User: The target is dihydrodipicolinate reductase from Hyphomicrobium.

Target sequence: MRGRVVKISALAAAGIAAASGSASAGQLGAAELKVLLAGKTISLSAPFGSLPIRYSPGGTMVAKSKAMGLFAGVSEDRGTWRIAGNRFCQRWTVWNGGKEQCFTVTRTGTTVRWVSNDGMTGTAYAMN

Starting minibinder sequence: MLTVEIEVEDDGKSLKAKLTYASKGTLEERKKSAKELKKLREKVEKIGFPKDIEKEIFKELKKVFDALVFGFEN

A model of the two together, with the target as the first chain:
């Protein structure tokens, strides 16, 4: 029996206005974002494990991840970041298709909570 | 919610799989989906499809990975 059947489909359930951006109390402003990021390493809590990201003062960043290597094709990437009002924006060279994402941030001690423009939320930790 | 369905049959090797996930869910929900994604990739690797078929499957799995880590692409 010789045959080839290849059917790969993606179905999206439409119509979600998932506006969960609680970007009010404790949100960092531009100056606070710069203090948080410039020259610092932030450990992102990603679905596949911790991802330390080094944010250089000049607006570049770098990170390494085995999981990114497995799925995204490169295990180390570089990118850029910038402050835009009360948000920071970043763009990887390869990861996420090279697309820019912007975030609002709240901070309690070393714990960093972020919300993306798309409404995705997460946690990171300020390391140094 | 997003669903990826994979149905592949080639020369006696087959896979029928369905992955439903919420990219904008909580980190805990995204972690659960990430475990299922990893299991599915391992299953594909064990089956050993021809490289052109494997590449097509992994391309779709990468879309799931990007959604779980970065959220929806525009």
């Amino acid at each position: 029996m010789r045959g080839r059947v290849v059917k790969i489909s993606a179905l999206a359930a439409a119509g979600i206005a998932a506006a969960s951006g609680s970007a009010s109390a404790g949100q960092l402003g531009a100056a606070e974002l710069k203090v948080l990021l410039a020259g610092k390493t932030i450990s992102l809590s990603a679905p596949f494990g911790s991802l330390p990201i080094r944010y250089s003062p000049g607006g570049t960043m770098v990170a390494k991840s085995k999981a990114m290597g497995l799925f995204a094709g490169v295990s180390e990437d570089r990118g850029t970041w910038r402050i835009a009002g009360n948000r920071f924006c970043q763009r990887w060279t390869v990861w996420n298709g090279g697309k820019e994402q912007c975030f609002t941030v709240t901070r309690t001690g070393t714990t960093v909570r972020w919300v993306s423009n798309d409404g995705m939320t997460g946690t990171a930790y300020a390391m140094n | 919610m997003l669903t990826v369905e994979i149905e592949v049959e080639d020369d006696g090797k087959s896979l029928k799989a369905k992955l439903t996930y919420a990219s904008k869910g909580t980190l805990e929900e995204r972690k659960k989906s990430a475990k299922e994604l990893k299991k599915l990739r391992e299953k594909v690797e064990k089956i050993g499809f021809p490289k052109d078929i494997e590449k097509e499957i992994f391309k779709e799995l990468k879309k799931v990975f990007d959604a779980l880590v970065f959220g929806f692409e525009n």

Expert: Every structure and effect described here is predicted, and none comes from a measurement.

User: What happens with L19S and K31E in the binder?

Expert: The variant ranks far worse than the starting parent sequence. Binder L19, on strand 2, has no lasting target contact, while K31, on helix 1, rests against target P47. No reliable complex emerges after the change. Serine may cost the fold some hydrophobic packing, but the two effects cannot be separated.

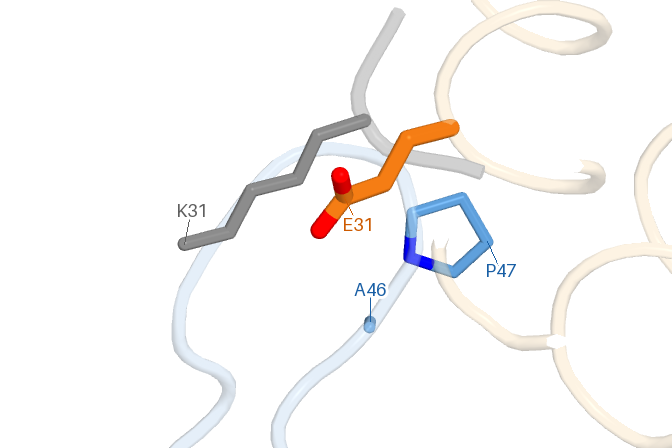
K31E near target A46 and P47, with the old side chain gray, the new one orange and target residues blue. Each close-up shows one of several predicted models, with close polar atoms joined by dashes; only those that persist from model to model count as bonds in the text.

User: What about E7Q with I57Y?

Expert: Predicted affinity is far lower. Binder E7, on strand 1, forms a backbone hydrogen bond with target K7, and I57, on helix 2, grazes target I8. The variant cannot be placed with confidence. Glutamine can make the same backbone bond, so crowding by tyrosine is a plausible, unproven cause.

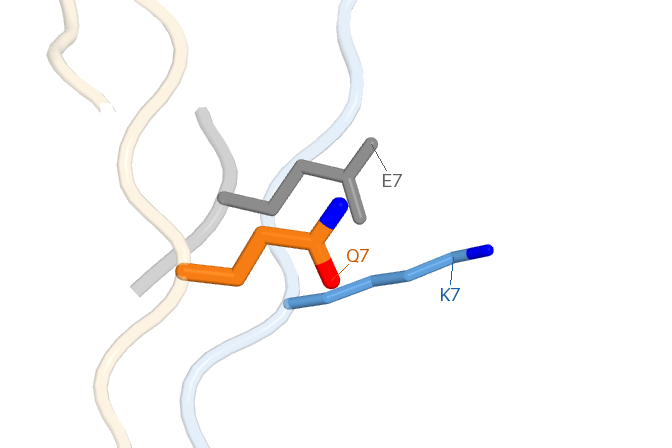
E7Q beside target K7, with the variant laid onto the parent's pose.

User: And R41E alone?

Expert: It is predicted to weaken binding. From helix 1, arginine hydrogen-bonds to the backbone of target L70 and lies against L70 and F71. Glutamate, shorter and unable to donate that bond, only brushes F71. Binder A34 and L37 also lose their packing, which apparently outweighs small gains elsewhere.

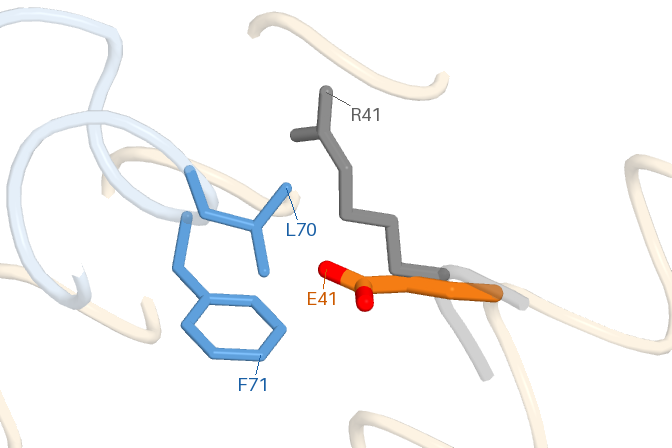
R41E beside target L70 and F71.

User: How does K31E fare with L68I?

Expert: This variant ranks better and becomes the parent sequence. Binder position 31 still meets target P47. On helix 2, L68 only skims target P47 and M120, whereas I68 settles against P47. Isoleucine's branching may fit the proline ring better, though neither substitution is tested alone. That K31E is tolerated here casts suspicion on L19S in the earlier pairing.

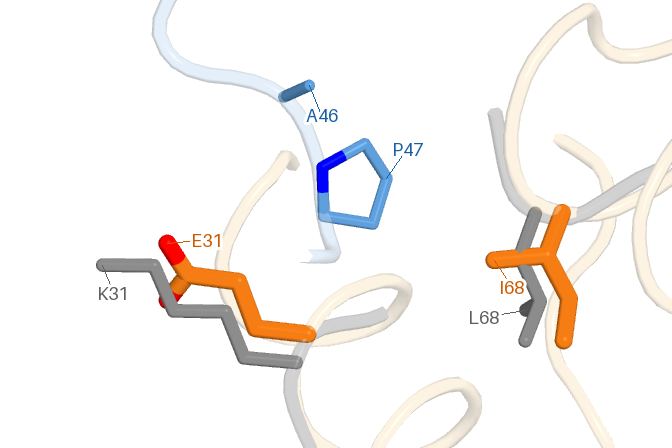
K31E and L68I near target A46 and P47.

User: What do K62I and F70Y do?

Expert: They are predicted to impair binding severely. On binder helix 2, K62 touches target A72, and F70 nestles among target M68, W95, N96 and Q101. An added hydroxyl could be awkward in that site, but with no dependable model of the complex, either substitution could be responsible.

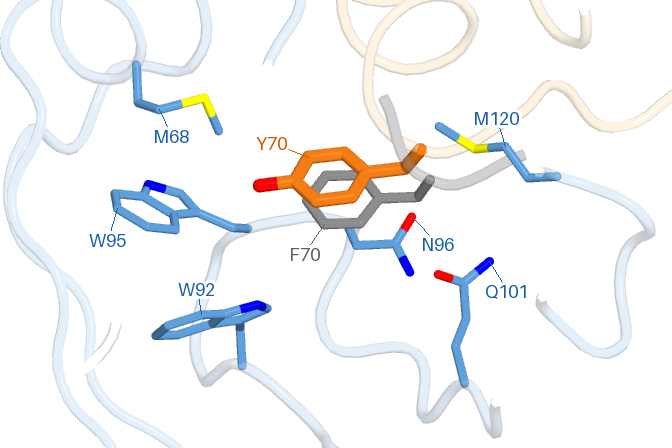
F70Y among target M68, W92, W95, N96, Q101 and M120.

User: And R30A with D66E?

Expert: The pair ranks far worse. Binder R30, on helix 1, lies along target P47 and M120 and hydrogen-bonds to the T121 backbone. Alanine retains only the P47 contact. Binder position 66, on helix 2, makes glancing contacts either way. Losing arginine's reach seems the likelier cause, and new packing elsewhere does not compensate.

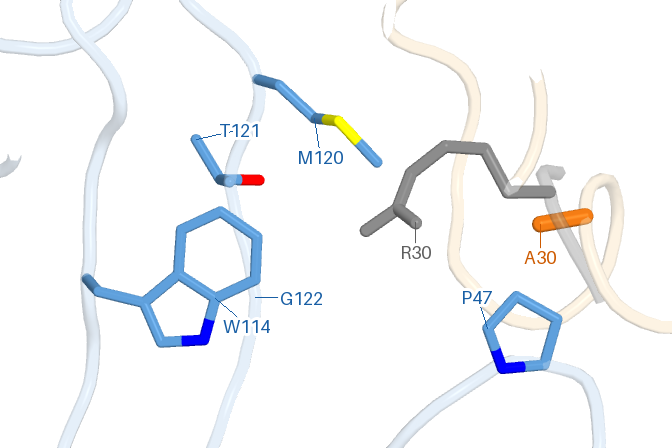
R30A near target P47, W114, M120, T121 and G122.

User: What comes of K24R and L61W?

Expert: Predicted affinity is much lower. Binder loop residue K24 forms a salt bridge with target D118, while L61, on helix 2, just reaches target F71. The variant has no trustworthy bound arrangement. Arginine preserves the charge, so tryptophan's bulk is the more natural suspect.

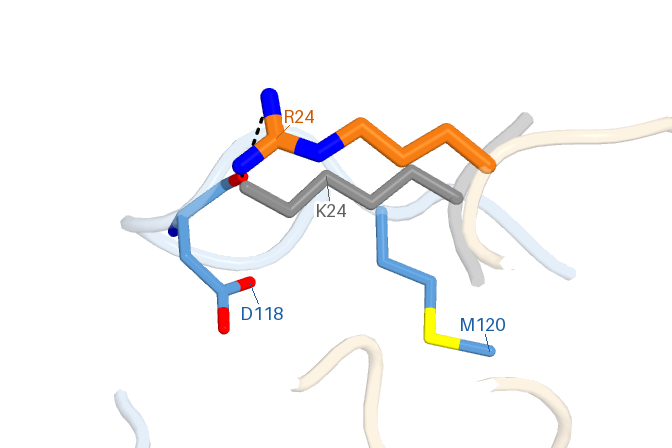
K24R near target D118 and M120.

User: How about P50E?

Expert: It ranks far worse. Binder P50 sits in a loop without a persistent target contact, and the variant's placement is uncertain, so contacts do not explain the result. Proline's rigidity may help orient the two helices.

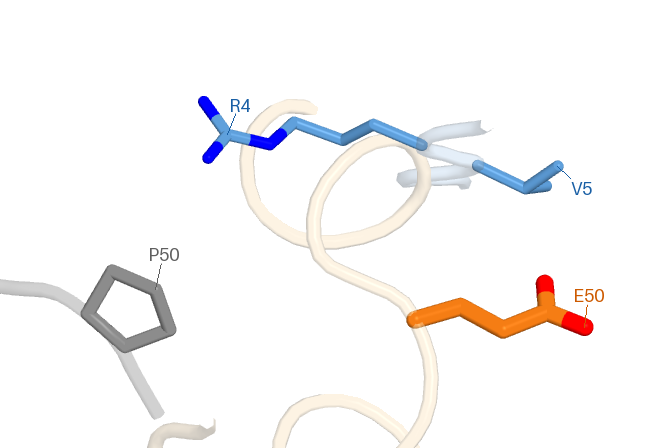
P50E near target R4 and V5, with the variant laid onto the parent's pose.

User: And L2R with K62F?

Expert: Together they are predicted to weaken binding greatly. Binder L2, on strand 1, contacts target A12, and K62 contacts target A72. No convincing complex remains. One substitution brings charge to a nonpolar contact and the other swaps a flexible charged chain for a ring, so either could be disruptive.

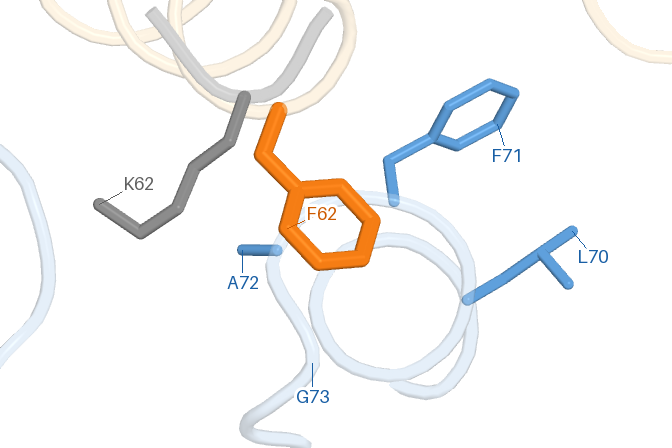
K62F near target L70, F71, A72 and G73.

User: What does E5I do?

Expert: Predicted affinity is lower. Both residues make the same backbone hydrogen bond from binder strand 1 to target S9, so the contacts leave the decline unexplained.

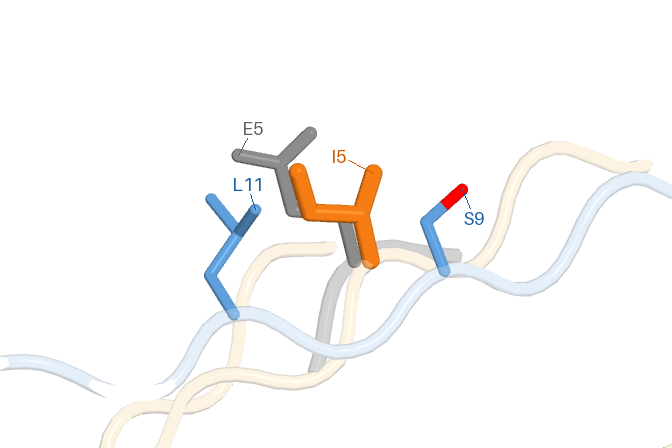
E5I beside target S9 and L11.

User: What about T3W and S23I?

Expert: This variant ranks worse. On binder strand 1, W3 keeps threonine's backbone bond to target L11 and adds packing against it. Binder loop position 23 still only grazes target M120, while neighboring K24 loses its packing against target D118. An extra hydrophobic contact does not guarantee a better ranking.

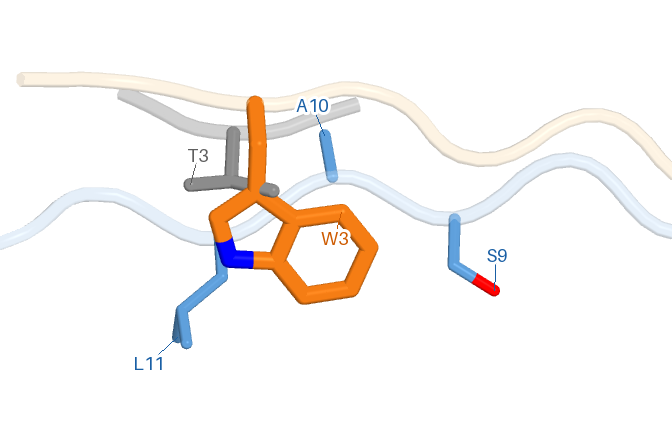
T3W beside target S9, A10 and L11.

User: And L2Q with V8L?

Expert: They are predicted to impair binding. These strand 1 positions keep their respective target partners, A12 and V6, although binder K24 again loses its packing against target D118. Polar glutamine may suit alanine less well, or the larger leucine may fit poorly.

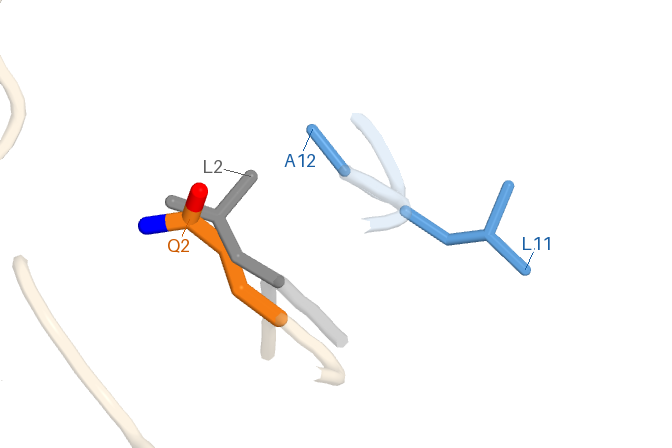
L2Q beside target L11 and A12.

User: How does A34F fare?

Expert: It is predicted to strengthen binding and joins the parent sequence. On binder helix 1, alanine reaches only target P47, while phenylalanine also meets F48 and F71. The ring probably fills spare room in this hydrophobic patch. Elsewhere, binder F65 trades target A67 for A72, and binder F72 gains contact with target N96.

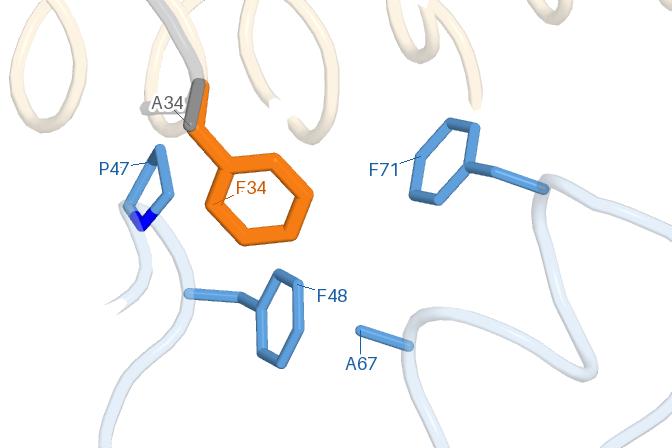
A34F among target P47, F48, A67 and F71.

User: What happens with K24R and N74Q?

Expert: The ranking is essentially unchanged, so the parent sequence stays. Binder R24 keeps lysine's contacts with target D118 and adds a salt bridge, while the binder's terminal residue loses its hydrogen bond to target K99. These effects may cancel or both be small. Tolerance of K24R here points toward L61W as the earlier problem.

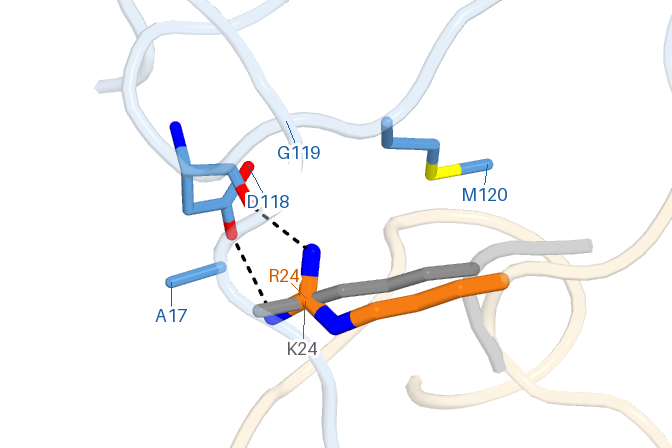
K24R near target A17, D118, G119 and M120.

User: And E7L with N74V?

Expert: Predicted affinity is about the same, and neither is kept. Binder L7 preserves the backbone bond to target K7, which needs no particular side chain. V74 gives up the bond to target K99, while binder K24 gains a salt bridge to target D118. The terminal hydrogen bond again looks dispensable.

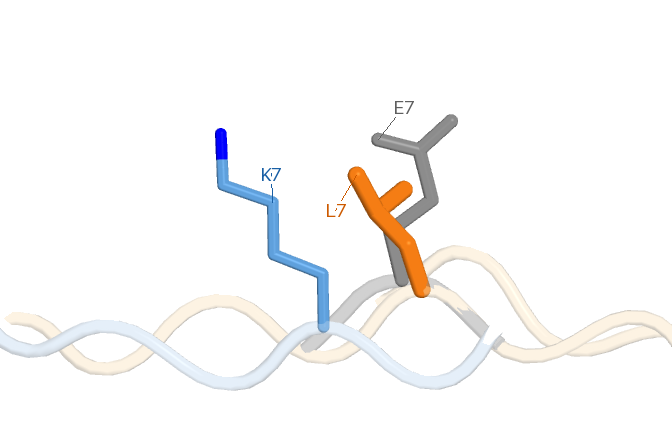
E7L beside target K7.

User: What about D10S and K62R?

Expert: The variant ranks about level with the parent sequence, which is retained. Binder R62 keeps the contact with target A72, adds F71, and hydrogen-bonds to the backbones of target A72 and V94. On strand 1, however, S10 lacks aspartate's salt bridge to target R4, and E9 loses its backbone bond to target V5. Gains and losses may offset each other.

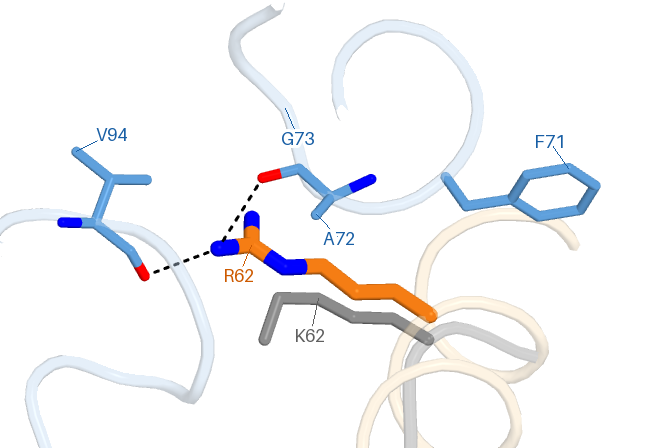
K62R near target F71, A72, G73 and V94.

User: What do T3V and D11N do?

Expert: Predicted binding hardly changes, and neither carries forward. Valine, similar in shape to threonine, keeps the backbone bond to target L11. Binder loop position 11 gives up only faint contacts with target R2 and G3. Binder F70 and F72 also shed some packing, apparently at little cost.

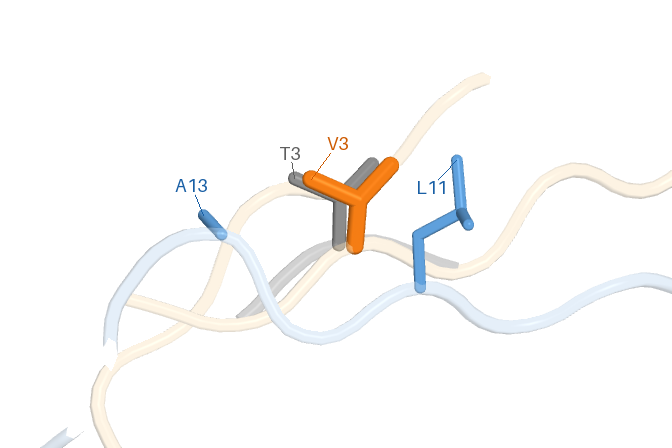
T3V beside target L11 and A13.

User: And E56K with F72N?

Expert: Predicted affinity is higher, and both enter the parent sequence. Binder loop residue F72 leans on target N96, Q101 and D118, whereas N72 hydrogen-bonds to target N96 and K99 and rests against K99. On helix 2, position 56 goes from skimming target V6 and I8 to skimming I8 alone, and binder F65 regains target A67. A small amide plausibly suits the polar site better than a ring, but the charge reversal at 56 may also contribute.

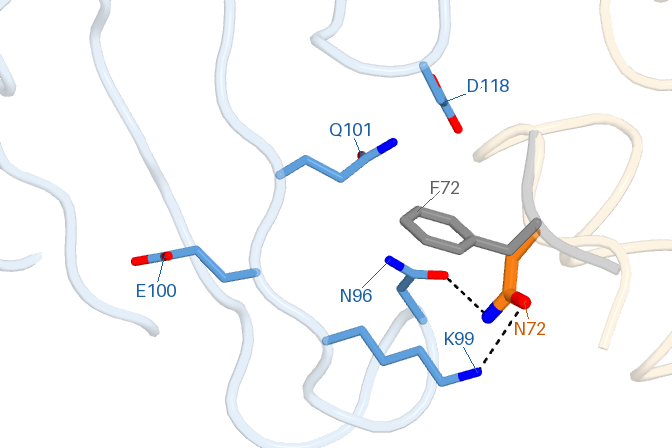
F72N near target N96, K99, E100, Q101 and D118.

User: Which design ranks best overall?

Expert: The one carrying K31E, A34F, E56K, L68I and F72N, which ranks far better than the start and has a confidently predicted interface.

Final sequence: MLTVEIEVEDDGKSLKAKLTYASKGTLEEREKSFKELKKLREKVEKIGFPKDIEKKIFKELKKVFDAIVFGNEN

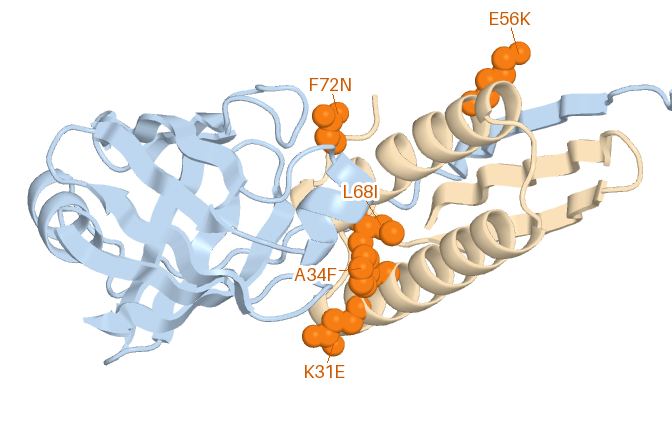
The final complex, with the target pale blue, the binder pale orange and side chains that differ from the start as orange spheres.

User: What does this target want from a binder?

Expert: The predictions favor a binder whose first strand pairs with the target backbone from V5 to A13, with nonpolar L2, I6 and V8 against target A12, I8 and V6. They also favor hydrophobic cover over target P47, F48, M68 and F71, supplied by binder F34, F65, I68, V69 and F70. Phenylalanine at 34 has the clearest support, since it improves the ranking on its own.

Around that patch, the favored side chains are polar: arginine at binder 41 to reach the target L70 backbone, probably arginine at 30, and lysine or arginine at 24 beside target D118. Asparagine at 72, facing target N96 and K99, is favored together with K56. Binder position 74 appears permissive.

The predictions disfavor glutamate at binder 41 or 50 and isoleucine at 5. With less certainty, because these substitutions come in pairs, they also argue against polar residues at 2 or 19, hydrophobic residues at 62, tyrosine at 70, and large aromatics at 57 or 61. Positions that scarcely meet the target still deserve care, since they may hold the binder in shape.